Changing a nanobody's side chains against a CZB domain

The target is a CZB domain-containing protein from Gammaproteobacteria, and the sequence used here may be just one domain of it. The site is a helical surface that mixes hydrophobic and charged side chains. The binder is a nanobody, a single antibody domain with three variable loops, CDR1 to CDR3, on a framework.

Target sequence: MQHVIYNAATASFLNTTKLDHAVWKSSVYQLIEKPQHNHSVNSHTECRLGQWYFKGFGAENYQHLSNFKALDAPHKAVHEAGKAALNARQKGNLPEMVKQLHSMEDASMRVVHCIDNLMRDVYRA

Starting nanobody: QVQLVESGGGLVQAGGSLRLSCAASGFTFDSYFLYWYRQAPGKEREWVAAIDLRTGSAEYADSVKGRFTISRDNAKNTVYLQMNSLKPEDTAVYYCYVPGSRGYWGQGTQVTVSA

This is the structural model for those sequences.
Amino acid sequence: MQHVIYNAATASFLNTTKLDHAVWKSSVYQLIEKPQHNHSVNSHTECRLGQWYFKGFGAENYQHLSNFKALDAPHKAVHEAGKAALNARQKGNLPEMVKQLHSMEDASMRVVHCIDNLMRDVYRA
Amino acid sequence: QVQLVESGGGLVQAGGSLRLSCAASGFTFDSYFLYWYRQAPGKEREWVAAIDLRTGSAEYADSVKGRFTISRDNAKNTVYLQMNSLKPEDTAVYYCYVPGSRGYWGQGTQVTVSA
Repeated sequence: MQHVIYNAATASFLNTTKLDHAVWKSSVYQLIEKPQHNHSVNSHTECRLGQWYFKGFGAENYQHLSNFKALDAPHKAVHEAGKAALNARQKGNLPEMVKQLHSMEDASMRVVHCIDNLMRDVYRA
Repeated sequence: QVQLVESGGGLVQAGGSLRLSCAASGFTFDSYFLYWYRQAPGKEREWVAAIDLRTGSAEYADSVKGRFTISRDNAKNTVYLQMNSLKPEDTAVYYCYVPGSRGYWGQGTQVTVSA
């Protein structure tokens, strides 16, 4: 009973983090359009998914799942590529900005894939 | 609401050319990039080219650089991918993608390059 309740809540949470990720990416594109010196985006350890993954319920309960382990690398890659794109924009290096933006999108697709797989594992555990 | 429709795919011999189109509608001001991706059978979807729709600045994957050219026609709200010197390795379903809060994919267009 308790595991079923936590697993259902976890799957619902993970599904919402896909939306957080879309909003986070949208912030990157908005800052590229209208640069602001004192605005930045958070790292992968600072977002809701990162907090859950490193310090929260996920870290305590799901570390044994291969799809949990597989999430970190692409999640980090999304945040690092987005930050690198903003840095490139600020320096006027538009070719590098575009390179980093496509890297961010490639990594984002892997994150969504990992999240979907993890949700499936959590539903069945 | 963004709608994307790819067209222009088909069968072509190696060394040939094709021009793909991505007709877009419902663009928002917070979405200034369009990407081409492709997916071959049994492989992961891979990035091919990107264009900043605001400036026309484009970037390409190393595997297609020098052979593919991305461009736009603002009057028709359409982005093109000119594919020259096609190789059998270019065989894939080609997708256009516009990022946004949800992201929008087209349905894809099949390109088949015979030896």

Residues are numbered sequentially along each chain, without an antibody numbering scheme. All structures and binding effects here are model predictions, and experiments might show something different.

At the start, the nanobody's Phe33 lies against the target's Tyr29, Ile32, Met97 and Leu101. The nanobody's Tyr35, Tyr37 and Tyr97 form hydrogen bonds to the target's Tyr29, Asp106 and Glu105, respectively. Every change below is made to the nanobody.

The first variant is Ser57Trp in CDR2, where the serine has no lasting contact with the target. In the model, it appears to enhance binding. The tryptophan rests on the target's Leu94 and Pro95, probably covering a hydrophobic patch that serine is too small to reach. This becomes the best design so far.

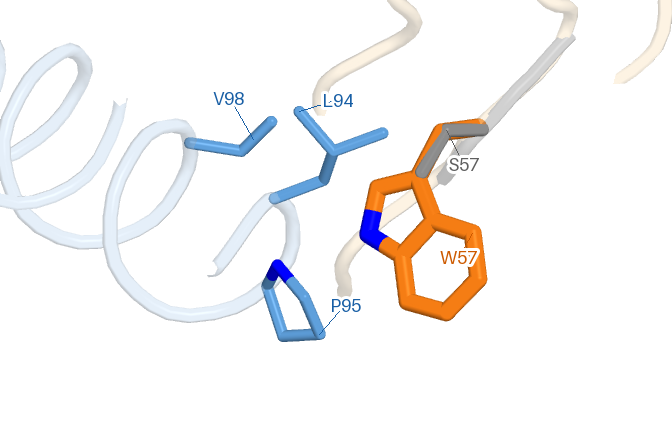
Ser57Trp beside the target's Leu94, Pro95 and Val98, with the old side chain in gray, the new one in orange and target residues in blue. These views use one predicted model apiece and draw its polar contacts as dashes; only those that persist from model to model count as bonds in the text.

Pro99Val replaces a CDR3 proline that leans on the target's Tyr29. Built from the best design so far, this variant is the weaker predicted binder. Valine keeps that contact and adds the target's Glu105, so the contacts don't explain the loss. Proline's rigid ring may help shape the loop, and it stays.

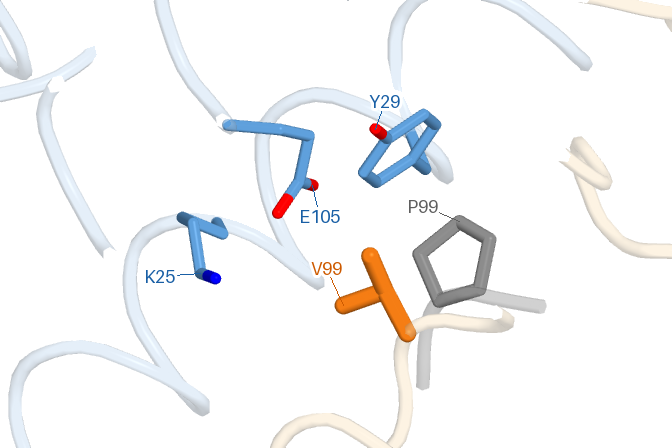
Pro99Val with the target's Lys25, Tyr29 and Glu105.

Next comes Asp52Leu in CDR2, where the aspartate only grazes the target's Met97. The computed outcome is a decline in binding. Leucine finds no stable contact, although the nanobody's Arg54 gains a salt bridge to the target's Glu33. Adding a hydrophobic side chain seems to achieve little if it doesn't meet the target, and the change is dropped.

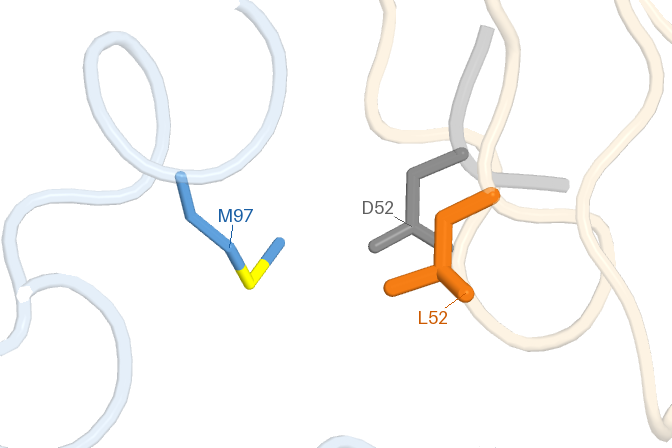
Asp52Leu near the target's Met97.

Glu59Lys and Gly100Ile are applied together. The CDR2 glutamate lies against the target's Pro95 and Val98, while the CDR3 glycine brushes its Ala22 and Ser26. The pair is predicted to be highly detrimental, and the model cannot place the nanobody reliably. Either the charge reversal or the added bulk could be responsible, and neither is kept.

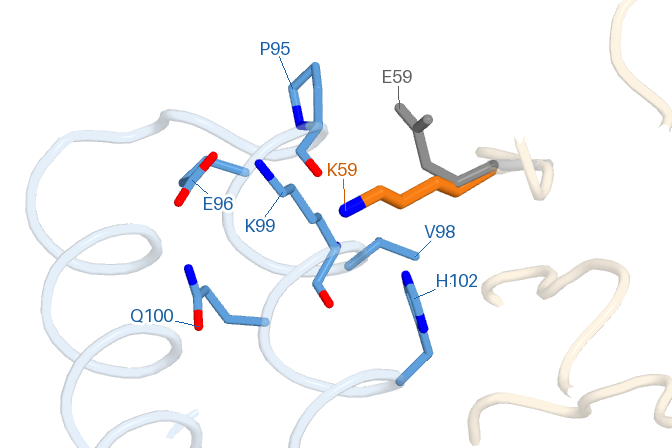
Glu59Lys laid onto the earlier design's pose, near the target's Pro95, Val98, Lys99 and His102.

Arg54Thr removes a CDR2 positive charge close to the target's likewise positive Arg89, and Ser101Thr alters a CDR3 serine that skims the target's Ala22 and Ser26. Predicted binding holds about level. Thr54 lightly touches the target's Glu33 and Thr101 hydrogen bonds to its Ser26. These look like sensible gains, but they bring no clear benefit and are not carried forward.

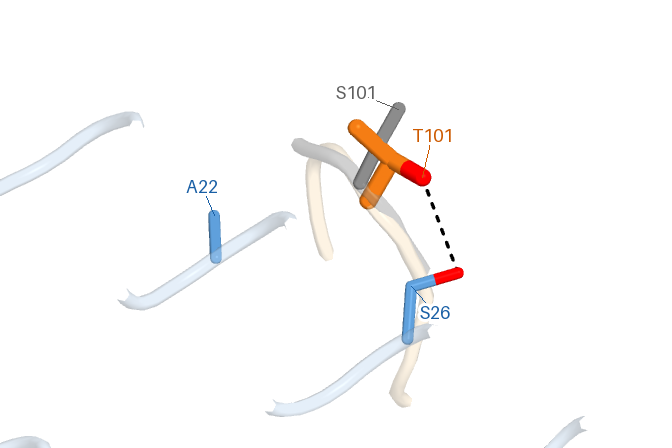
Ser101Thr with the target's Ala22 and Ser26.

Phe33Trp enlarges the CDR1 ring that sits among the target's Tyr29, Ile32, Met97 and Leu101. As modeled, it appears to impair binding severely, leaving no dependable binding pose. The likely reason is that this hydrophobic pocket fits phenylalanine and has no room for a double ring. Phe33 stays.

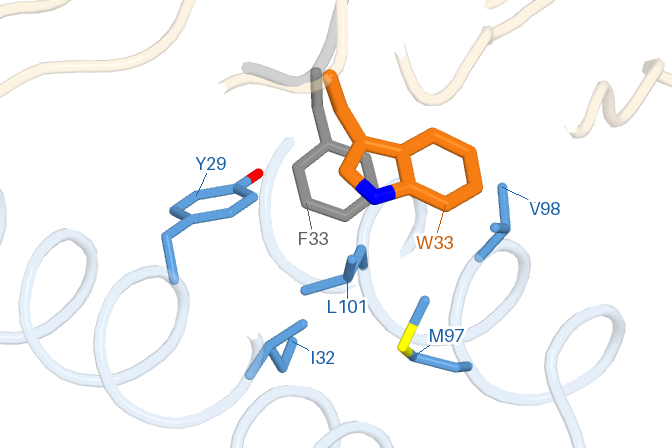
Phe33Trp laid onto the earlier design's pose, among the target's Tyr29, Ile32, Met97, Val98 and Leu101.

Arg54Asp reverses the charge near the target's Arg89, while Trp57Ser removes the ring resting on its Leu94 and Pro95. This variant is a far weaker predicted binder than the best design so far. Neither new residue holds a contact with the target. Undoing the tryptophan plausibly explains part of the loss, and the aspartate may add to it, since the target's acidic Glu33 is also nearby. Both changes are discarded.

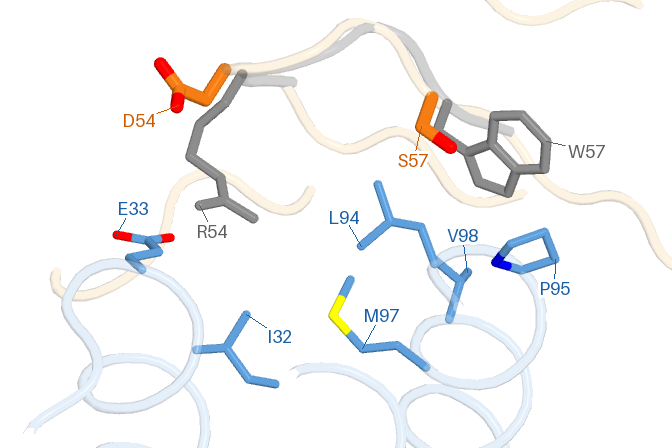
Trp57Ser and Arg54Asp, with target residues including Glu33, Leu94 and Pro95.

Arg54Gln and Ser101Tyr revisit the arginine near the target's Arg89 and the serine at the edge of its Ala22 and Ser26. The computed outcome is an improvement. Gln54 settles against the target's Glu33, and Tyr101 reaches its Leu19. Elsewhere, the nanobody's Tyr32 picks up the target's Tyr29 and Gln30, Phe33 loses the target's Met97, and Asp52 ends up near the like-charged Glu33 of the target. Relief of repulsion at position 54 and new hydrophobic contact at 101 could each help, but their shares can't be separated. Both enter the best design so far.

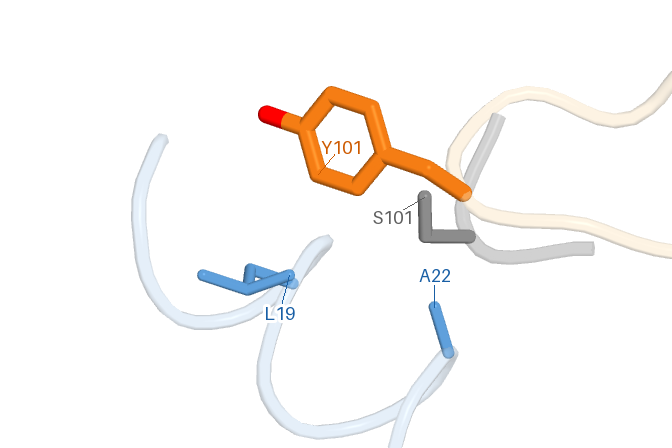
Ser101Tyr near the target's Leu19 and Ala22, with the old binder laid onto the new pose.

Tyr32Gln and Tyr35Phe both fall in CDR1. Tyr32 touches the target's Tyr29, Gln30 and Glu33, while Tyr35 hydrogen bonds to the target's Tyr29 and lies against its His102 and Glu105. Together they are predicted to be very harmful to binding. Gln32 loses contact, and Phe35 sits against the target's Leu101, His102 and Glu105 but lacks the hydroxyl for the hydrogen bond. Either loss could matter, so both tyrosines stay.

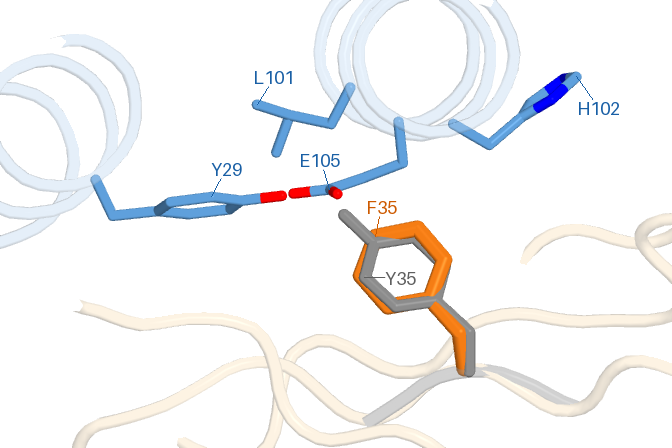
Tyr35Phe with the target's Tyr29, Leu101, His102 and Glu105.

Tyr35Gly removes that hydrogen-bonding side chain entirely, and Pro99Glu replaces the proline, which now touches the target's Tyr29 and Glu105. Predicted binding worsens sharply, with no trustworthy placement on the target. Glycine probably leaves a cavity, and glutamate would bring a negative charge near the target's Glu105. Neither change is kept.

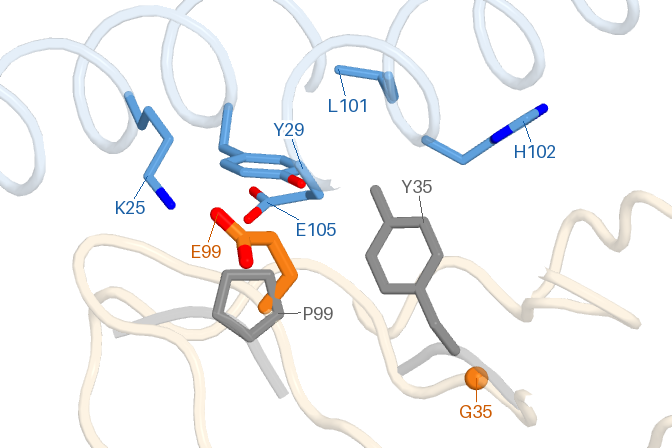
Pro99Glu and Tyr35Gly laid onto the earlier design's pose, with target residues including Tyr29, His102 and Glu105.

Asp52Trp replaces the aspartate near the target's Glu33, and Ala58Thr alters a CDR2 residue with no regular target contact. In the model, the pair appears to enhance binding. Trp52 spreads across the target's Ile32, Glu33, Arg89, Leu94 and Met97, and hydrogen bonds to that Glu33. The nanobody's Phe33 regains the target's Ile32 and Met97, though Tyr32 and Tyr97 give up some contact. Tryptophan seems to span a gap that leucine could not, while also removing a repulsive charge. Thr58 stays clear of the target, so Trp52 is the likelier cause, but it is not tested alone. Both join the best design so far.

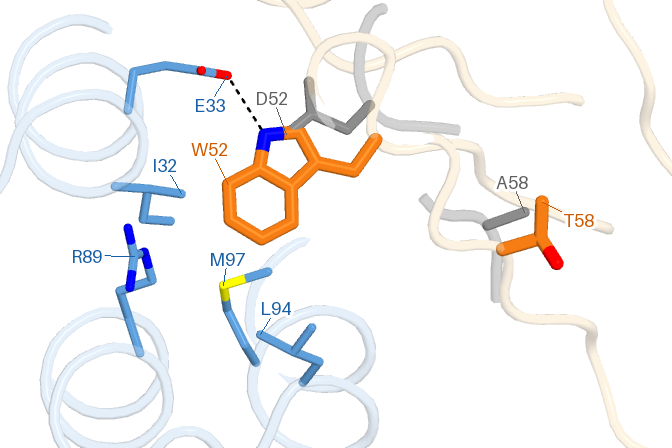
Asp52Trp and Ala58Thr with the target's Ile32, Glu33, Arg89, Leu94 and Met97.

Trp52Leu shrinks that broadly contacting side chain, and Tyr97Asp replaces the CDR3 tyrosine that lies against the target's Glu105 and hydrogen bonds to it. The result is a much weaker predicted binder. The nanobody adopts a different pose, with Leu52 on the target's Tyr29 and Asp97 just brushing its His102. Losing both aromatic rings, and putting an acid where it would face a glutamate, probably undermines the original fit. The variant is set aside.

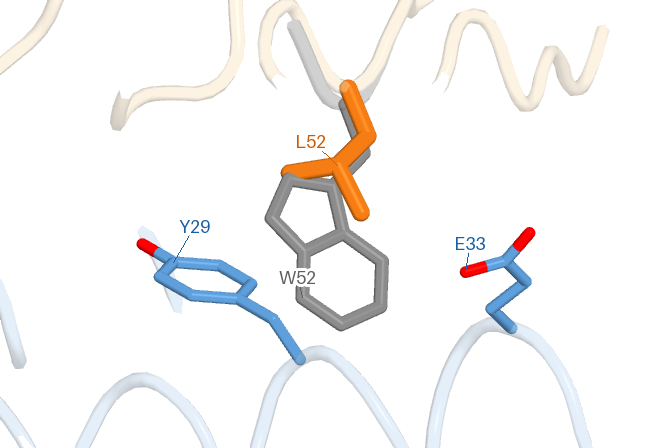
Trp52Leu near the target's Tyr29 and Glu33, with the old binder laid onto the new pose.

Ser31Tyr enlarges a CDR1 serine that grazes the target's Glu33, and Tyr97Thr shortens the partner of the target's Glu105. The computed outcome is a steep decline. Neither new residue stays in touch with the target, and the nanobody's Phe33 and Glu59 lose contacts too. Threonine has a hydroxyl but is presumably too short to deliver it, though Tyr31 may share the blame. Both are dropped.

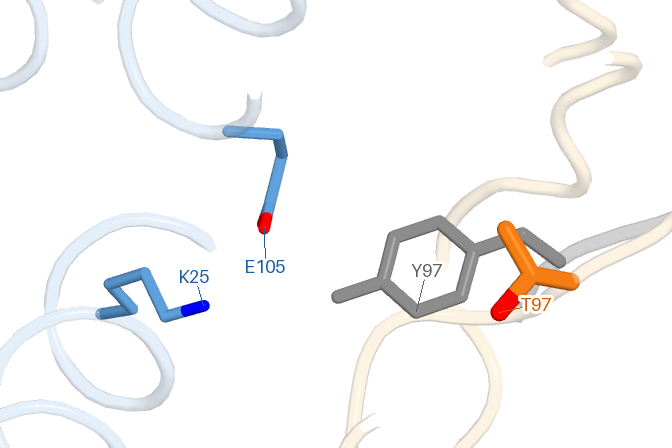
Tyr97Thr with the target's Lys25 and Glu105.

Tyr97Ala, on its own, takes away the ring and hydroxyl that meet the target's Glu105. It is predicted to be detrimental to binding. Alanine doesn't reach the target, and renewed contact between the nanobody's Tyr32 and the target's Tyr29 and Gln30 fails to compensate. This single change is direct evidence that Tyr97 contributes in the model, and the tyrosine stays.

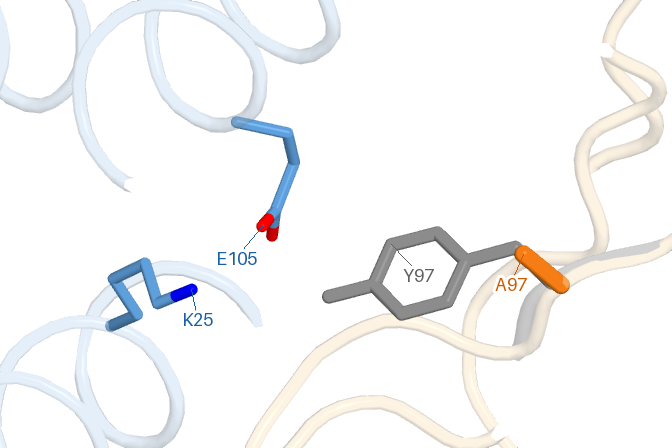
Tyr97Ala with the target's Lys25 and Glu105.

Gln54His replaces a glutamine now in only faint contact with the target's Glu33, and Tyr101Leu replaces the ring lying on its Leu19 and Val23. Predicted binding holds roughly steady. His54 hydrogen bonds to the target's Glu33, while Leu101 covers its Leu19, Ala22 and Val23. Both positions seem to accept alternatives, and the best design so far is unchanged.

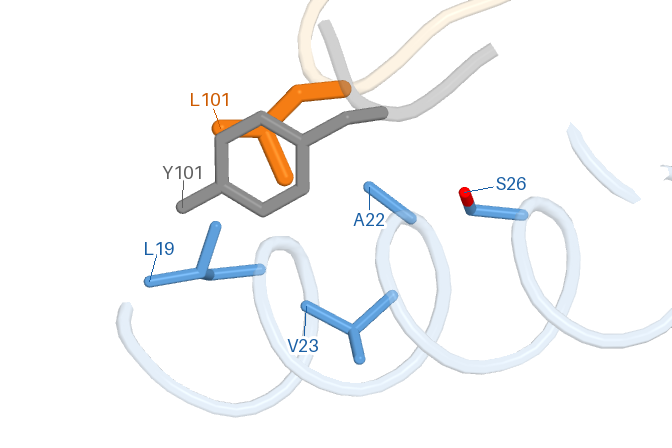
Tyr101Leu with the target's Leu19, Ala22, Val23 and Ser26.

Tyr97Phe removes the hydroxyl bonded to the target's Glu105, and Tyr101Arg puts a charge in place of the ring on its Leu19 and Val23. As modeled, they appear to leave binding essentially unaffected. Phe97 still rests against the target's Glu105, and Arg101 only skims its Ala22, Val23 and Ser26. Set beside the alanine result, this suggests that the ring at 97 matters more than the hydrogen bond. Neither change is adopted.

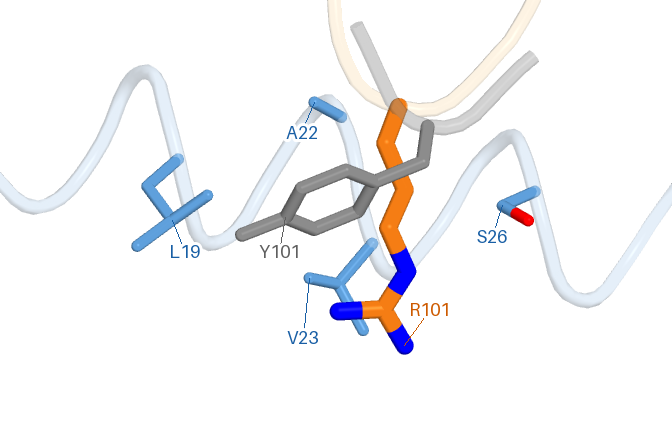
Tyr101Arg with the target's Leu19, Ala22, Val23 and Ser26.

Glu59Met replaces the glutamate against the target's Pro95 and Val98, and Tyr101Phe trims the hydroxyl from the ring on its Leu19 and Val23. This variant is the weaker predicted binder. The pose changes, bringing Met59 to the target's Met97 and Phe101 to the fringe of its Met109. Since position 101 has tolerated bigger changes, suspicion falls on the loss of Glu59, though that is not isolated. Neither change is kept.

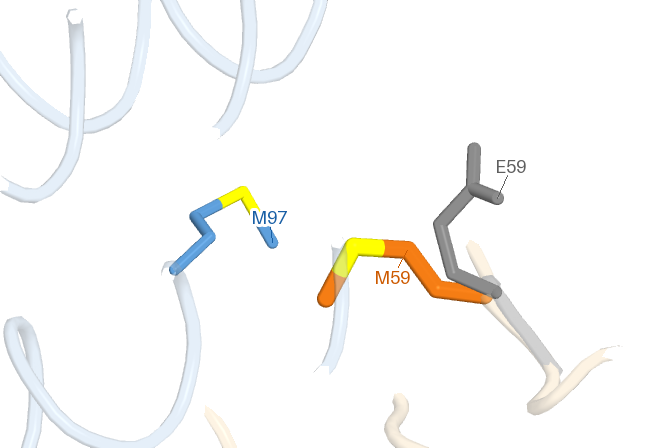
Glu59Met near the target's Met97, with the old binder laid onto the new pose.

Another change is made to the tyrosine that engages the target's Glu105: Tyr97Pro. The computed outcome is a large decline. The nanobody sits differently, with the proline against the target's His102. Besides lacking the aromatic ring, proline cannot donate a backbone hydrogen bond and may distort the base of CDR3, which could explain why it fares worse than alanine. Tyr97 stays.

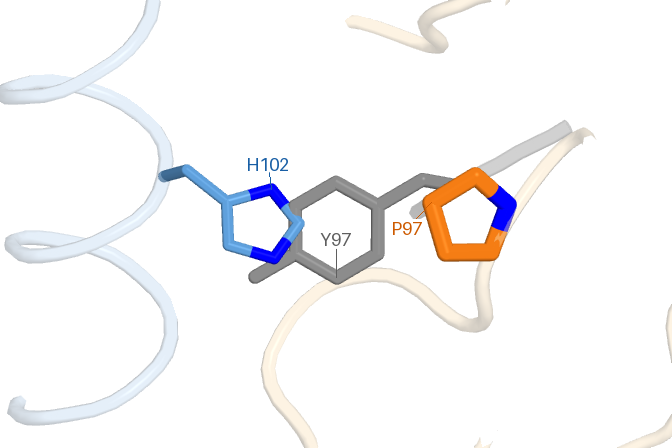
Tyr97Pro near the target's His102, with the old binder laid onto the new pose.

Ser31Asp puts an acid in place of the serine grazing the target's Glu33, and Tyr101Ser removes the ring from its Leu19 and Val23. The pair is predicted to be about neutral for binding. Asp31 makes no lasting contact, and Ser101 returns to brushing the target's Ala22 and Ser26. Unless the two effects cancel, Tyr101 adds little in this design. The changes are not carried forward.

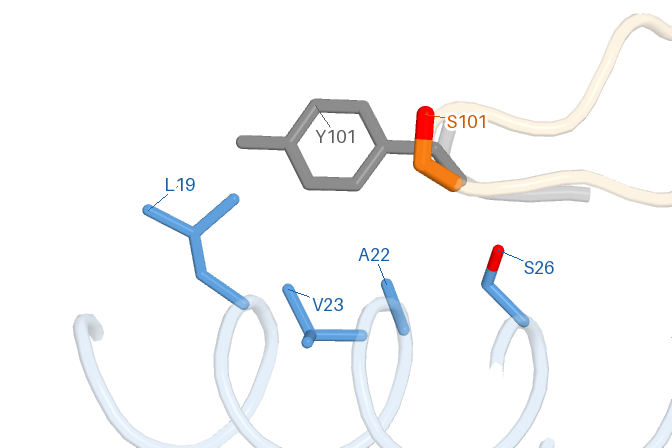
Tyr101Ser with the target's Leu19, Ala22, Val23 and Ser26.

The best design overall therefore carries Asp52Trp, Arg54Gln, Ser57Trp, Ala58Thr and Ser101Tyr. It is predicted to bind far better than the starting nanobody, and its interface is modeled with confidence.

Final nanobody: QVQLVESGGGLVQAGGSLRLSCAASGFTFDSYFLYWYRQAPGKEREWVAAIWLQTGWTEYADSVKGRFTISRDNAKNTVYLQMNSLKPEDTAVYYCYVPGYRGYWGQGTQVTVSA

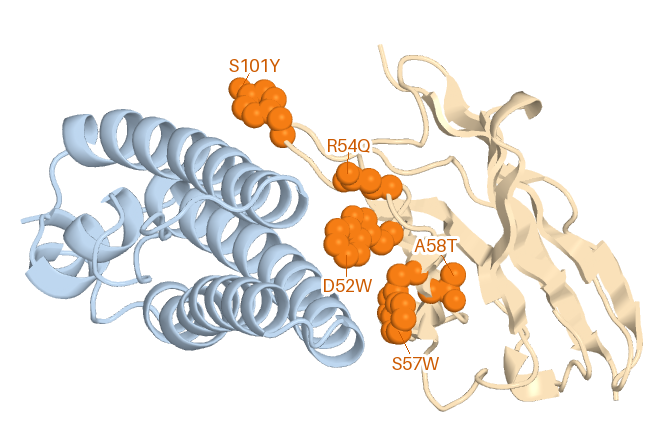
The whole final complex, with the target in pale blue, the binder in pale orange and the side chains that differ from the start as orange spheres.

For this target, the predictions favor aromatic side chains sized to their surroundings. In the nanobody's CDR2, that means tryptophan at 57 over the target's Leu94 and Pro95, and tryptophan at 52, which reaches both hydrophobic residues and the target's Glu33. Position 33 favors phenylalanine in the pocket by the target's Tyr29 and Leu101. Position 97 favors a ring against the target's Glu105, with the hydroxyl apparently optional. Pro99 is worth keeping, as are Tyr35 and Glu59, although those two were only changed alongside other residues. The framework's Tyr37, Trp47 and Trp105 meet the target's Asp106, His102 and Met109 but were never varied.

Nanobody position 54 seems to suit an uncharged polar residue, and 101 accepts varied chemistry. The predictions argue against tryptophan at 33, leucine at 52, and small residues or proline at 97. With less certainty, they also argue against acids facing the target's Glu33 or Glu105.